Researcher: How does a nanobody grip a site where exposed hydrophobic side chains lie among acidic groups and bare loop backbone? Covering the former is useful, but burying the latter without partners costs energy. The target is a DsbD N-terminal domain-containing protein (thiol:disulfide interchange protein) from a Saprospiraceae bacterium.

Target sequence: MYILIFLFPYFFTSIYVPEFQKSTPVRWSFEIKKINNTEFEILATATIEKGWILYSQFTDDNGPVPTQFVIDEQVVRFEEKTTSMKEFDPLFEVEVIKFKDKAIFSKIIKKSATGKVNGYVTFMTCDGAKCLPPTDVNFNLDIN

Starting nanobody: EVQLVESGGGLVQAGGSLRLSCVASGITIDSSYLAWYRQPPGNERDWVATIIRSFLQYADSVKGRFTVSRDNAKNTLYLQMNSLEPEDTATYYCWDSRARIWGQGTLVTVSS

In silico complex, binder last:
């Protein structure tokens, strides 16, 4: 009864939820987790409303805007941890790679001199009939 | 280097029409993810329209009055604005979402 209050995640992870996200069917959160003295894991999670989709970083750029991460002004490829689907998209008339429900992206980075990680994700979401404009979500993470 | 240059703005009476142009360099319009935005005086920048390859989408406030098109040979994106209203007064910007670049904007003033 008395131990659980002090053992939950405050010691092991930092969670960043962007303070402002326009009302949107895709909501992002970011965690940073210390792996060892020199390496950290960034975990980016997109929560996707039913009926909407998010495009993989690896979908061809001949249709929808692929998800793209930028850290400190450099494009960075994340590992895609959740299963994607490859299928024909009738809106764009091309084959795409997409996620439903939840998409989890992971990147292991090395310790920075500043102790901070600044970046953003660019993404596009559609519901099968319409798309919202491509959007950026900023993230600023502290390494404690 | 990617550049977007808007032109075609000016003063027009309500009910009139204007055609805006966005000339691109450093990118190919056909393969670009482009949008039109506008910033009314004293307000935030609002989305107007998006074109991605063959996909077109418009803000509700301009549907039926505005049309986006492109000329790949001239590497130019167009915004045809018909039935203009005073509320359409704004600086209009072309935007490339992949390069994250704005044009410098062109002012449209619609008088009553």
């Amino acid at each position: 009864m008395y131990i659980l209050i002090f053992l939950f995640p405050y010691f092991f992870t930092s969670i960043y939820v962007p303070e402002f996200q326009k009302s949107t069917p895709v909501r992002w959160s970011f965690e940073i987790k210390k792996i060892n003295n020199t390496e950290f894991e960034i975990l980016a999670t997109a929560t996707i409303e039913k009926g909407w989709i998010l495009y993989s970083q690896f979908t061809d750029d001949n249709g929808p805007v692929p998800t793209q991460f930028v850290i400190d002004e450099q494009v960075v490829r994340f590992e895609e941890k959740t299963t994607s689907m490859k299928e024909f998209d009738p809106l764009f008339e091309v084959e795409v790679i997409k996620f439903k429900d939840k998409a989890i992206f992971s990147k292991i980075i090395k310790k920075s001199a500043t102790g901070k990680v600044n970046g953003y994700v660019t993404f596009m979401t559609c519901d099968g009939a319409k798309c919202l404009p491509p959007t950026d979500v900023n993230f600023n993470l502290d390494i404690n | 280097e990617v550049q977007l240059v808007e032109s075609g703005g000016g003063l027009v009476q309500a009910g009139g029409s204007l055609r805006l142009s966005c000339v691109a360099s450093g990118i190919t319009i056909d393969s670009s993810y482009l949008a039109w935005y506008r910033q009314p005086p004293g307000n935030e920048r609002d989305w107007v329209a998006t074109i991605i390859r063959s996909f077109l989408q418009y803000a509700d406030s301009v549907k039926g009055r505005f049309t986006v098109s492109r000329d790949n040979a001239k590497n130019t994106l167009y915004l045809q604005m018909n039935s203009l209203e005073p509320e359409d007064t704004a600086t209009y910007y072309c935007w490339d979402s992949r390069a994250r670049i704005w044009g410098q904007g062109t002012l449209v003033t619609v008088s009553s």

Modeller: Every structure here is computed, and each effect on binding is a judgement from the predicted interface, with nothing measured. Numbering is sequential along each chain and follows no antibody scheme. Each round makes swaps in the nanobody and is compared with the parent, the best design so far.

Researcher: What happens with Tyr33Lys in CDR1, plus Phe55Ala and Gln57Ile in CDR2?

Modeller: They give a predicted loss. In the parent, Tyr33 hydrogen-bonds to the backbone of target Asp61 and Gly63 and rests against Val65. Phe55 covers target Leu91, Phe92 and Cys131, while Gln57 bonds to the Cys131 backbone. The variant has no reliable pose. Removing rings and a polar amide could all contribute, but the effects cannot be separated.

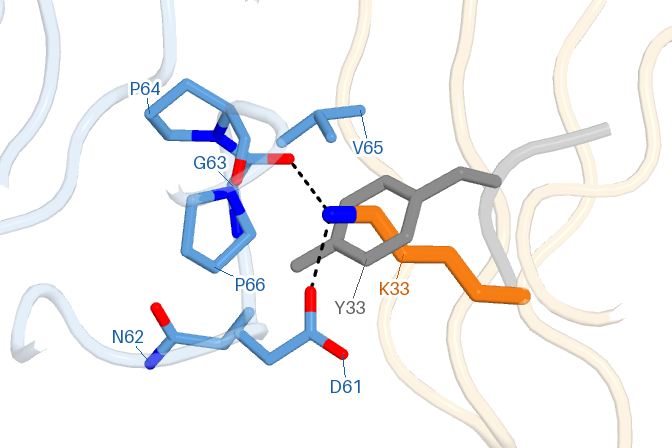
Tyr33Lys beside target Asp61 to Pro66, with the old side chain gray, the new one orange and target residues blue. Here and below, any dashes link polar atoms that lie close in one sampled model; only those that persist from model to model count as bonds in the text.

Researcher: And Arg100Leu alone, in CDR3?

Modeller: The modelled interaction gets weaker. Arg100 lies against target Tyr120, hydrogen-bonds to it and forms a salt bridge with Asp136. Leucine offers neither charge nor side-chain donors, which may be why the binder's placement becomes uncertain.

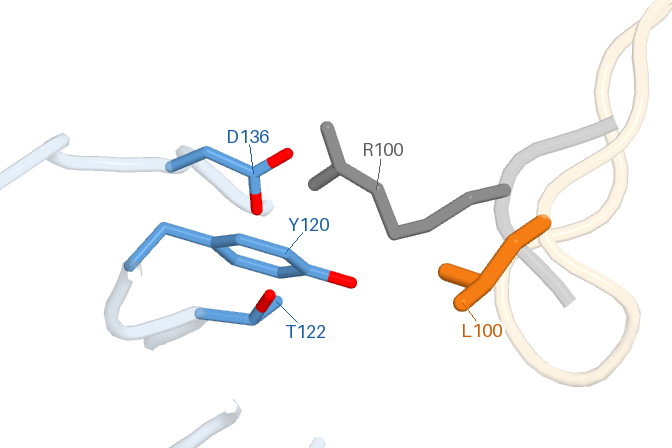
Arg100Leu laid onto the parent's pose, near target Tyr120, Thr122 and Asp136.

Researcher: What about Tyr33Asn with Arg100Met?

Modeller: A loss is predicted, with no dependable pose. Methionine has much of arginine's length but cannot pair with target Asp136, and asparagine lacks the ring that lies along the target's Asp61 loop. Either could be responsible.

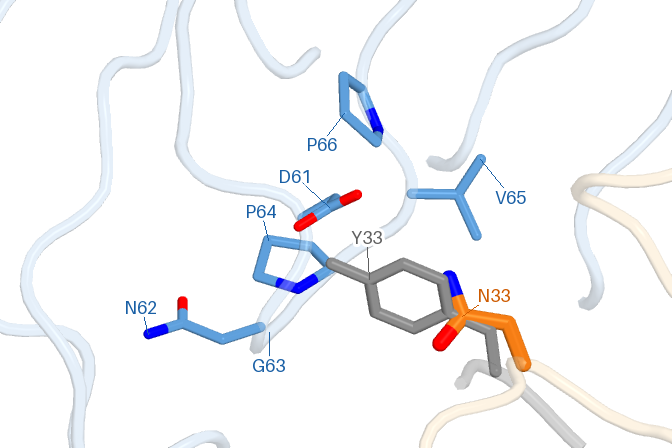
Tyr33Asn beside the target loop from Asp61 to Pro66.

Researcher: How do Tyr33Thr, Gln57Leu and the CDR3 swap Ser97Gly fare together?

Modeller: The prediction is about level, so the parent stays. Thr33 keeps the bond to target Gly63 and the contact with Val65, but gives up Asp61. Leu57 still touches target Cys131 without bonding to it, and Gly97 loses serine's faint contacts with Val65 and Pro134. Meanwhile, binder Arg98 gains a bond to target Asn62, and Arg100 reaches the Pro66 backbone and Gln68. These additions may offset what is lost.

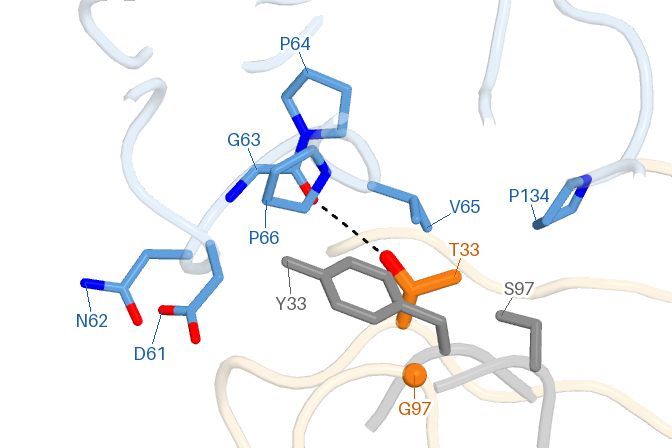
Tyr33Thr and Ser97Gly near target Asp61 to Pro66 and Pro134.

Researcher: What does Arg100Ser do?

Modeller: It weakens the modelled interaction and leaves the pose unresolved. Serine can hydrogen-bond, but it is short and neutral. Reaching target Tyr120 and Asp136 seems to take more than polarity.

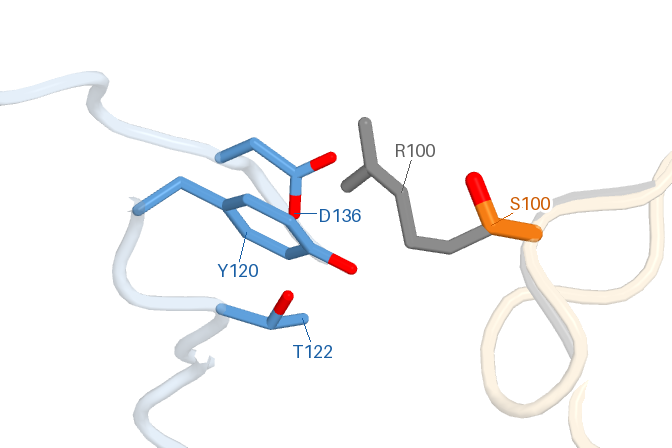
Arg100Ser laid onto the parent's pose, with target Tyr120, Thr122 and Asp136.

Researcher: And Phe55Trp?

Modeller: Predicted binding is essentially unchanged, and the swap is not kept. The pose shifts, with the larger ring retaining target Phe92 and Cys131 while exchanging Leu91 for Met124. That looks like an even trade of hydrophobic surface.

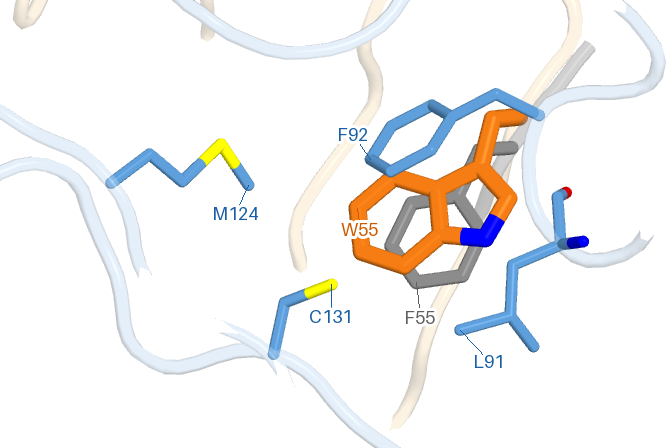
Phe55Trp among target Leu91, Phe92, Met124 and Cys131.

Researcher: What comes of Ser54Asp in CDR2 with Arg100Lys?

Modeller: The pair brings a predicted gain and becomes the parent. Lys100 keeps the contact with target Tyr120 and the salt bridge to Asp136, and its hydrogen bond goes to Thr122 in place of Tyr120. Position 54 has no persistent contact before or after, and binder Phe55 slips off target Leu91. A long, positive side chain appears to suit position 100, though neither swap can be credited alone.

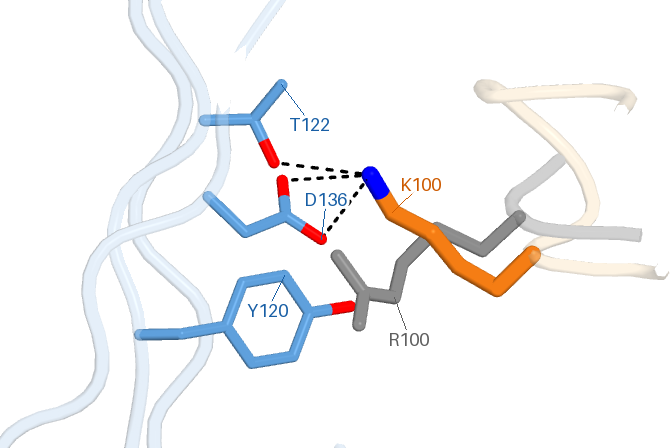
Arg100Lys with target Tyr120, Thr122 and Asp136.

Researcher: Where does Arg53Leu, in CDR2, lead?

Modeller: To a large predicted loss. The parent's Arg53 hydrogen-bonds to the backbone of target Asp61 and leans against Asn62. Leucine cannot replace that bond, and no trustworthy pose emerges. I infer that the arginine helps fix the binder against this polar loop.

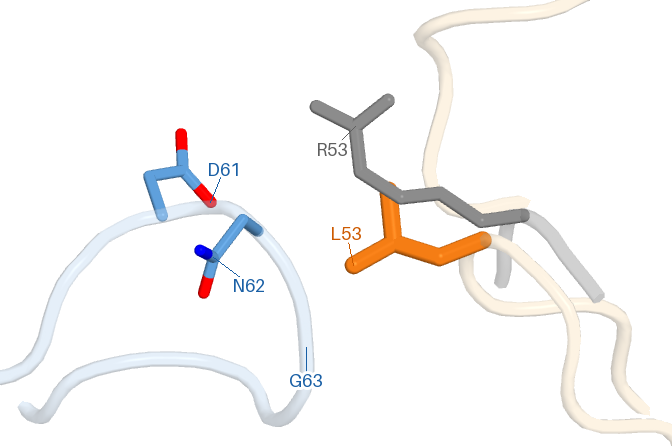
Arg53Leu laid onto the parent's pose, beside target Asp61, Asn62 and Gly63.

Researcher: How about Ser31Asn in CDR1, together with Phe55Tyr and Lys100Arg?

Modeller: The modelled interaction gets stronger, and all three carry forward in a shifted pose. Asn31 meets target Asn62, where serine had no regular partner. Tyr55 keeps target Phe92 and exchanges Cys131 for Leu91. Arg100 leaves the lysine's partners, including Asp136, to bond with the target's Pro66 backbone and lie along the strand residue Gln68.

Binder Tyr33 loses its bond to target Asp61 but gains Met124 and Pro134. Binder Ile52 moves from target Met124 to Gly63, and Gln57 leaves target Lys130. The benefit may come from this overall reseating, and no single swap is isolated.

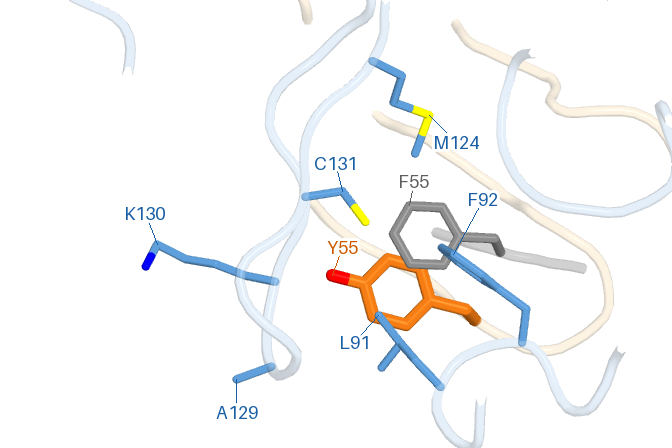
Phe55Tyr near target Leu91, Phe92, Met124 and Ala129 to Cys131.

Researcher: What follows from Trp95Met and Ser97His in CDR3?

Modeller: Predicted binding weakens. Trp95 covers target Val65 and Pro134, whereas methionine finds no lasting contact. Ser97 bonds to target Asp61 and touches Val65, but histidine meets Pro134 instead. As the pose moves, binder Arg53 loses target Phe92 and Val94, and Arg100 trades its Pro66 bond for Tyr120 and Thr122. Losing the broad ring or crowding the serine's place could each unsettle the fit.

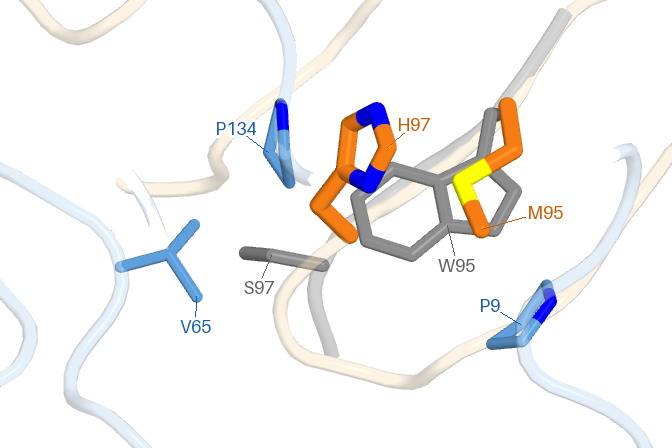
Trp95Met and Ser97His with target Pro9, Val65 and Pro134, the old binder laid onto the new pose.

Researcher: And Asn31His, Tyr33Phe and Ser97Asp?

Modeller: The predicted loss is large, and the binder cannot be placed with confidence. Asn31 had touched target Asn62, and Tyr33 had covered Val65, Met124 and Pro134. Phenylalanine keeps that ring but drops the hydroxyl. Asp97 puts negative charge where serine bonded to target Asp61, so repulsion is plausible, though unproven in this combination.

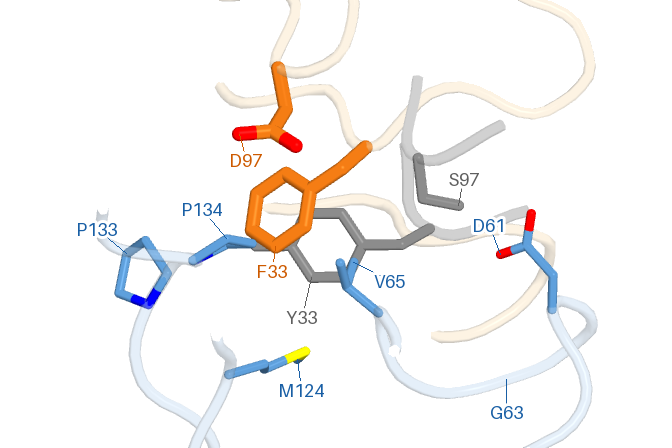
Tyr33Phe and Ser97Asp near target Asp61, Gly63, Val65, Met124 and Pro134.

Researcher: What do Tyr33Trp and Tyr55Arg give?

Modeller: A weaker modelled interaction. Trp33 keeps target Met124 and picks up Phe92, but leaves Val65 and Pro134. Arg55 only grazes target Pro90 and Leu91, where tyrosine sat against Leu91 and Phe92. In the altered pose, binder Tyr37 reaches target Pro133, but Ile52 loses Gly63, Arg53 loses Val94, and Gln57 loses its Cys131 bond. A charged chain probably suits this hydrophobic patch poorly, although the bulkier Trp33 may share responsibility.

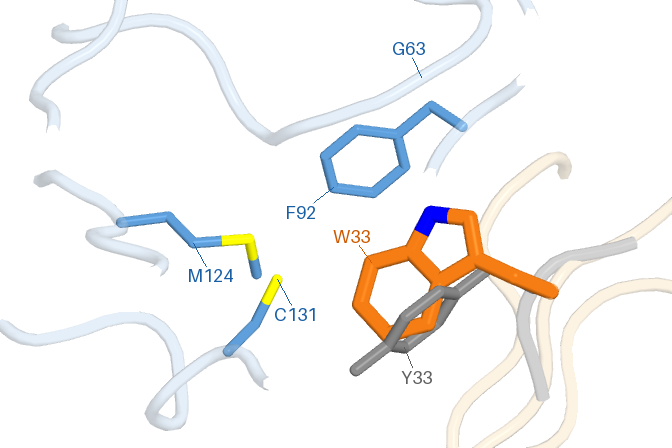
Tyr33Trp with target Gly63, Phe92, Met124 and Cys131, the old binder laid onto the new pose.

Researcher: What about Arg53Gln with Arg100Leu?

Modeller: The modelled interaction becomes much weaker, with no credible pose. In this parent, Arg53 bonds to the backbone of target Asn62 and Phe92 and lies against Phe92 and Val94. Glutamine is shorter and neutral, so it may not span those loops. Leu100 cannot reproduce arginine's bond to target Pro66, and that swap was already unfavorable alone, so the cost of glutamine is unclear.

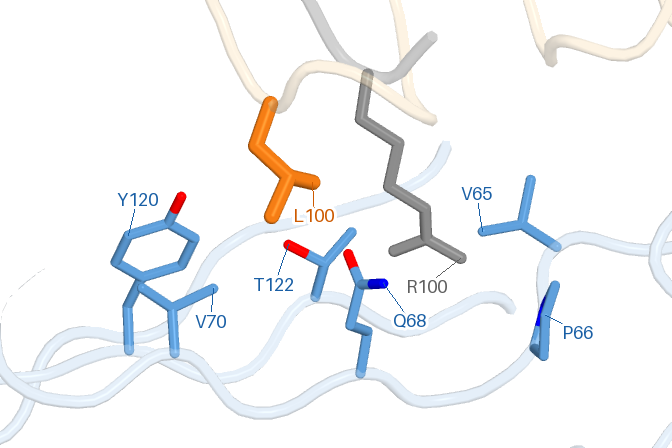
Arg100Leu near target Val65, Pro66, Gln68, Tyr120 and Thr122.

Researcher: How does Ser32Thr, in CDR1, turn out?

Modeller: It yields a predicted gain and joins the parent. Serine had no consistent contact, and threonine merely brushes target Asp61. Around that aspartate, binder Arg98 exchanges a backbone hydrogen bond for a salt bridge, and Ser97 loses its bond. The added methyl may act indirectly by adjusting the loops, since its own contact explains little.

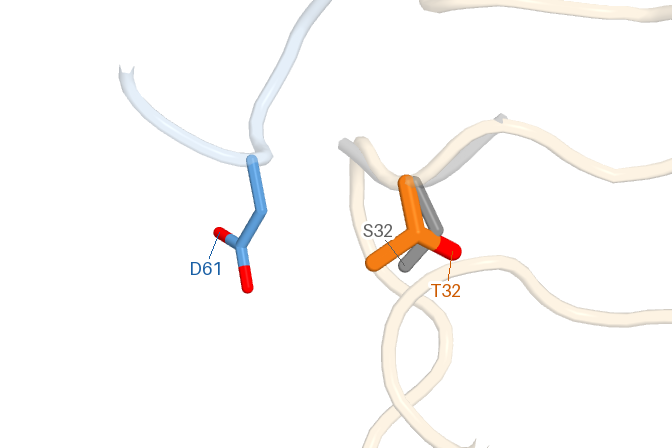
Ser32Thr beside target Asp61.

Researcher: And Ile52Ala in CDR2?

Modeller: That produces a large predicted loss. Isoleucine fits against target Gly63 and Phe92, while alanine just skims Leu91. The binder moves, so that its Tyr33 leaves target Val65 for Phe92, its Tyr37 meets Pro133, and its Arg53 gives up Val94 and the Asn62 bond while touching Glu93. Isoleucine's bulk seems to act as a wedge that keeps its neighbors in position.

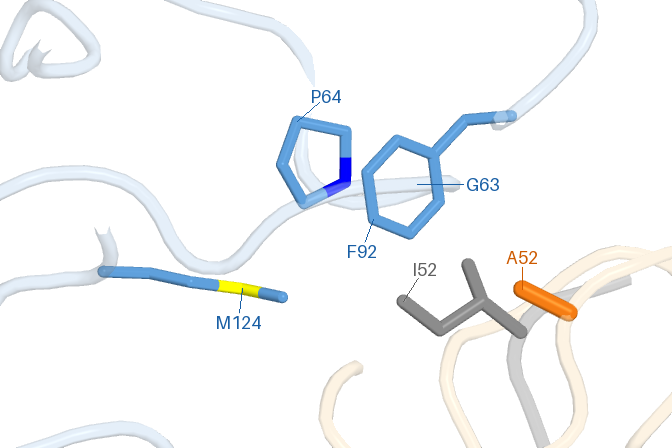
Ile52Ala among target Gly63, Pro64, Phe92 and Met124.

Researcher: What is the effect of Asp54Ser?

Modeller: Modelled binding gets stronger, so serine returns to the parent. Aspartate had no stable partner, whereas serine hydrogen-bonds to Glu93 on a target strand. Binder Tyr55 also gains target Cys131, while Ser97 leaves Val65. A neutral hydroxyl can donate to a carboxylate that aspartate would repel. Aspartate came in with an earlier gain, but alongside another swap and before the pose shifted.

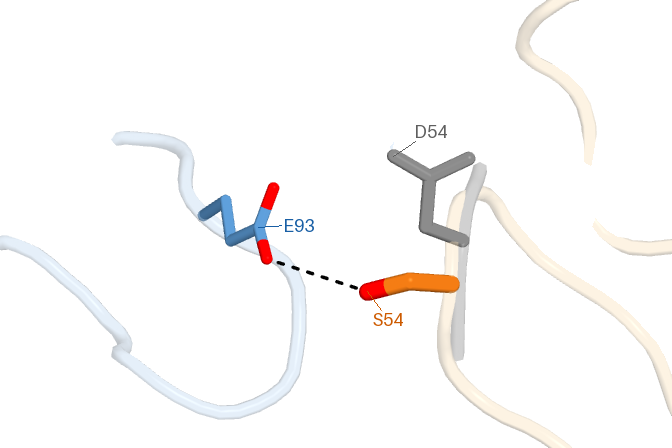
Asp54Ser beside target Glu93.

Researcher: What happens with Asn31Phe, Thr32Asp and Tyr33Phe?

Modeller: Predicted binding falls sharply, and no well-defined pose remains. Asn31 and Thr32 both lightly touch target Asp61, so the swaps put a hydrophobic ring and a like charge near an acidic residue. Position 33, which covers target Val65, Met124 and Pro134, also loses its hydroxyl. Both variants carrying Phe33 fare badly, but neither isolates it.

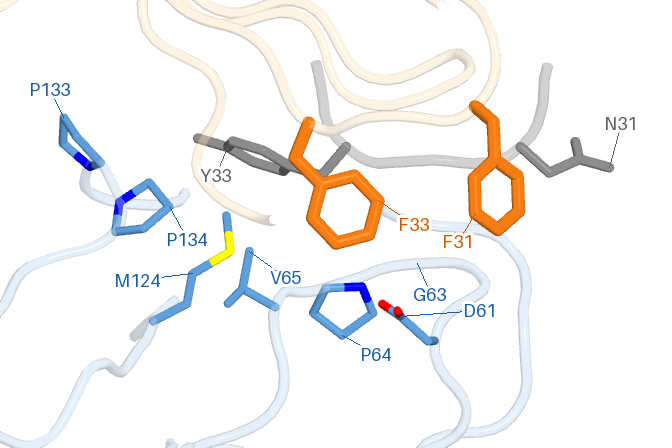
Asn31Phe and Tyr33Phe near target Asp61, Gly63, Val65, Met124 and Pro134.

Researcher: Which design comes out best overall?

Modeller: The parent formed by Asp54Ser. With positions 54 and 100 back to their original residues, it differs from the start by Ser31Asn, Ser32Thr and Phe55Tyr. Its predicted binding is far stronger than the start's, though confidence in the interface is only moderate.

Final nanobody: EVQLVESGGGLVQAGGSLRLSCVASGITIDNTYLAWYRQPPGNERDWVATIIRSYLQYADSVKGRFTVSRDNAKNTLYLQMNSLEPEDTATYYCWDSRARIWGQGTLVTVSS

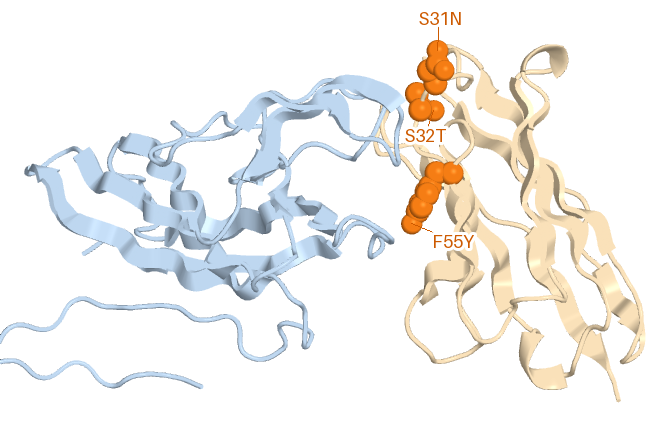
The whole final complex, with the target pale blue, the binder pale orange and side chains that differ from the start as orange spheres.

Researcher: So what does this target want from a binder?

Modeller: The predictions favor hydrophobic cover over its exposed loops. Binder Ile52 sits against target Gly63 and Phe92, and an aromatic at 55, here tyrosine, covers Leu91, Phe92 and Cys131. Binder Tyr33 and Trp95 share target Val65 and Pro134, with Tyr33 also reaching Met124, while framework Trp47 meets Pro133. The evidence for Tyr33 and Trp95 comes from combined swaps, and threonine is tolerated at 33 in one setting.

Around that cover, they favor long, positive hydrogen-bond donors. Binder Arg53 links the backbone of target Asn62 and Phe92, Arg98 pairs with Asp61, and Arg100 bonds to the Pro66 backbone, with lysine workable there in an earlier pose. Neutral polar groups complete the fit: binder Ser54 bonds to target Glu93, Tyr55 and Gln57 bond to the Cys131 backbone, and Thr32 sits beside Asp61.

The clearest things to avoid are shrinking Ile52, putting uncharged residues at 53 or 100, and placing aspartate at 54 in the final pose. More tentatively, the predictions disfavor acidic side chains at 32 and 97, near target Asp61, and losing the ring at 55.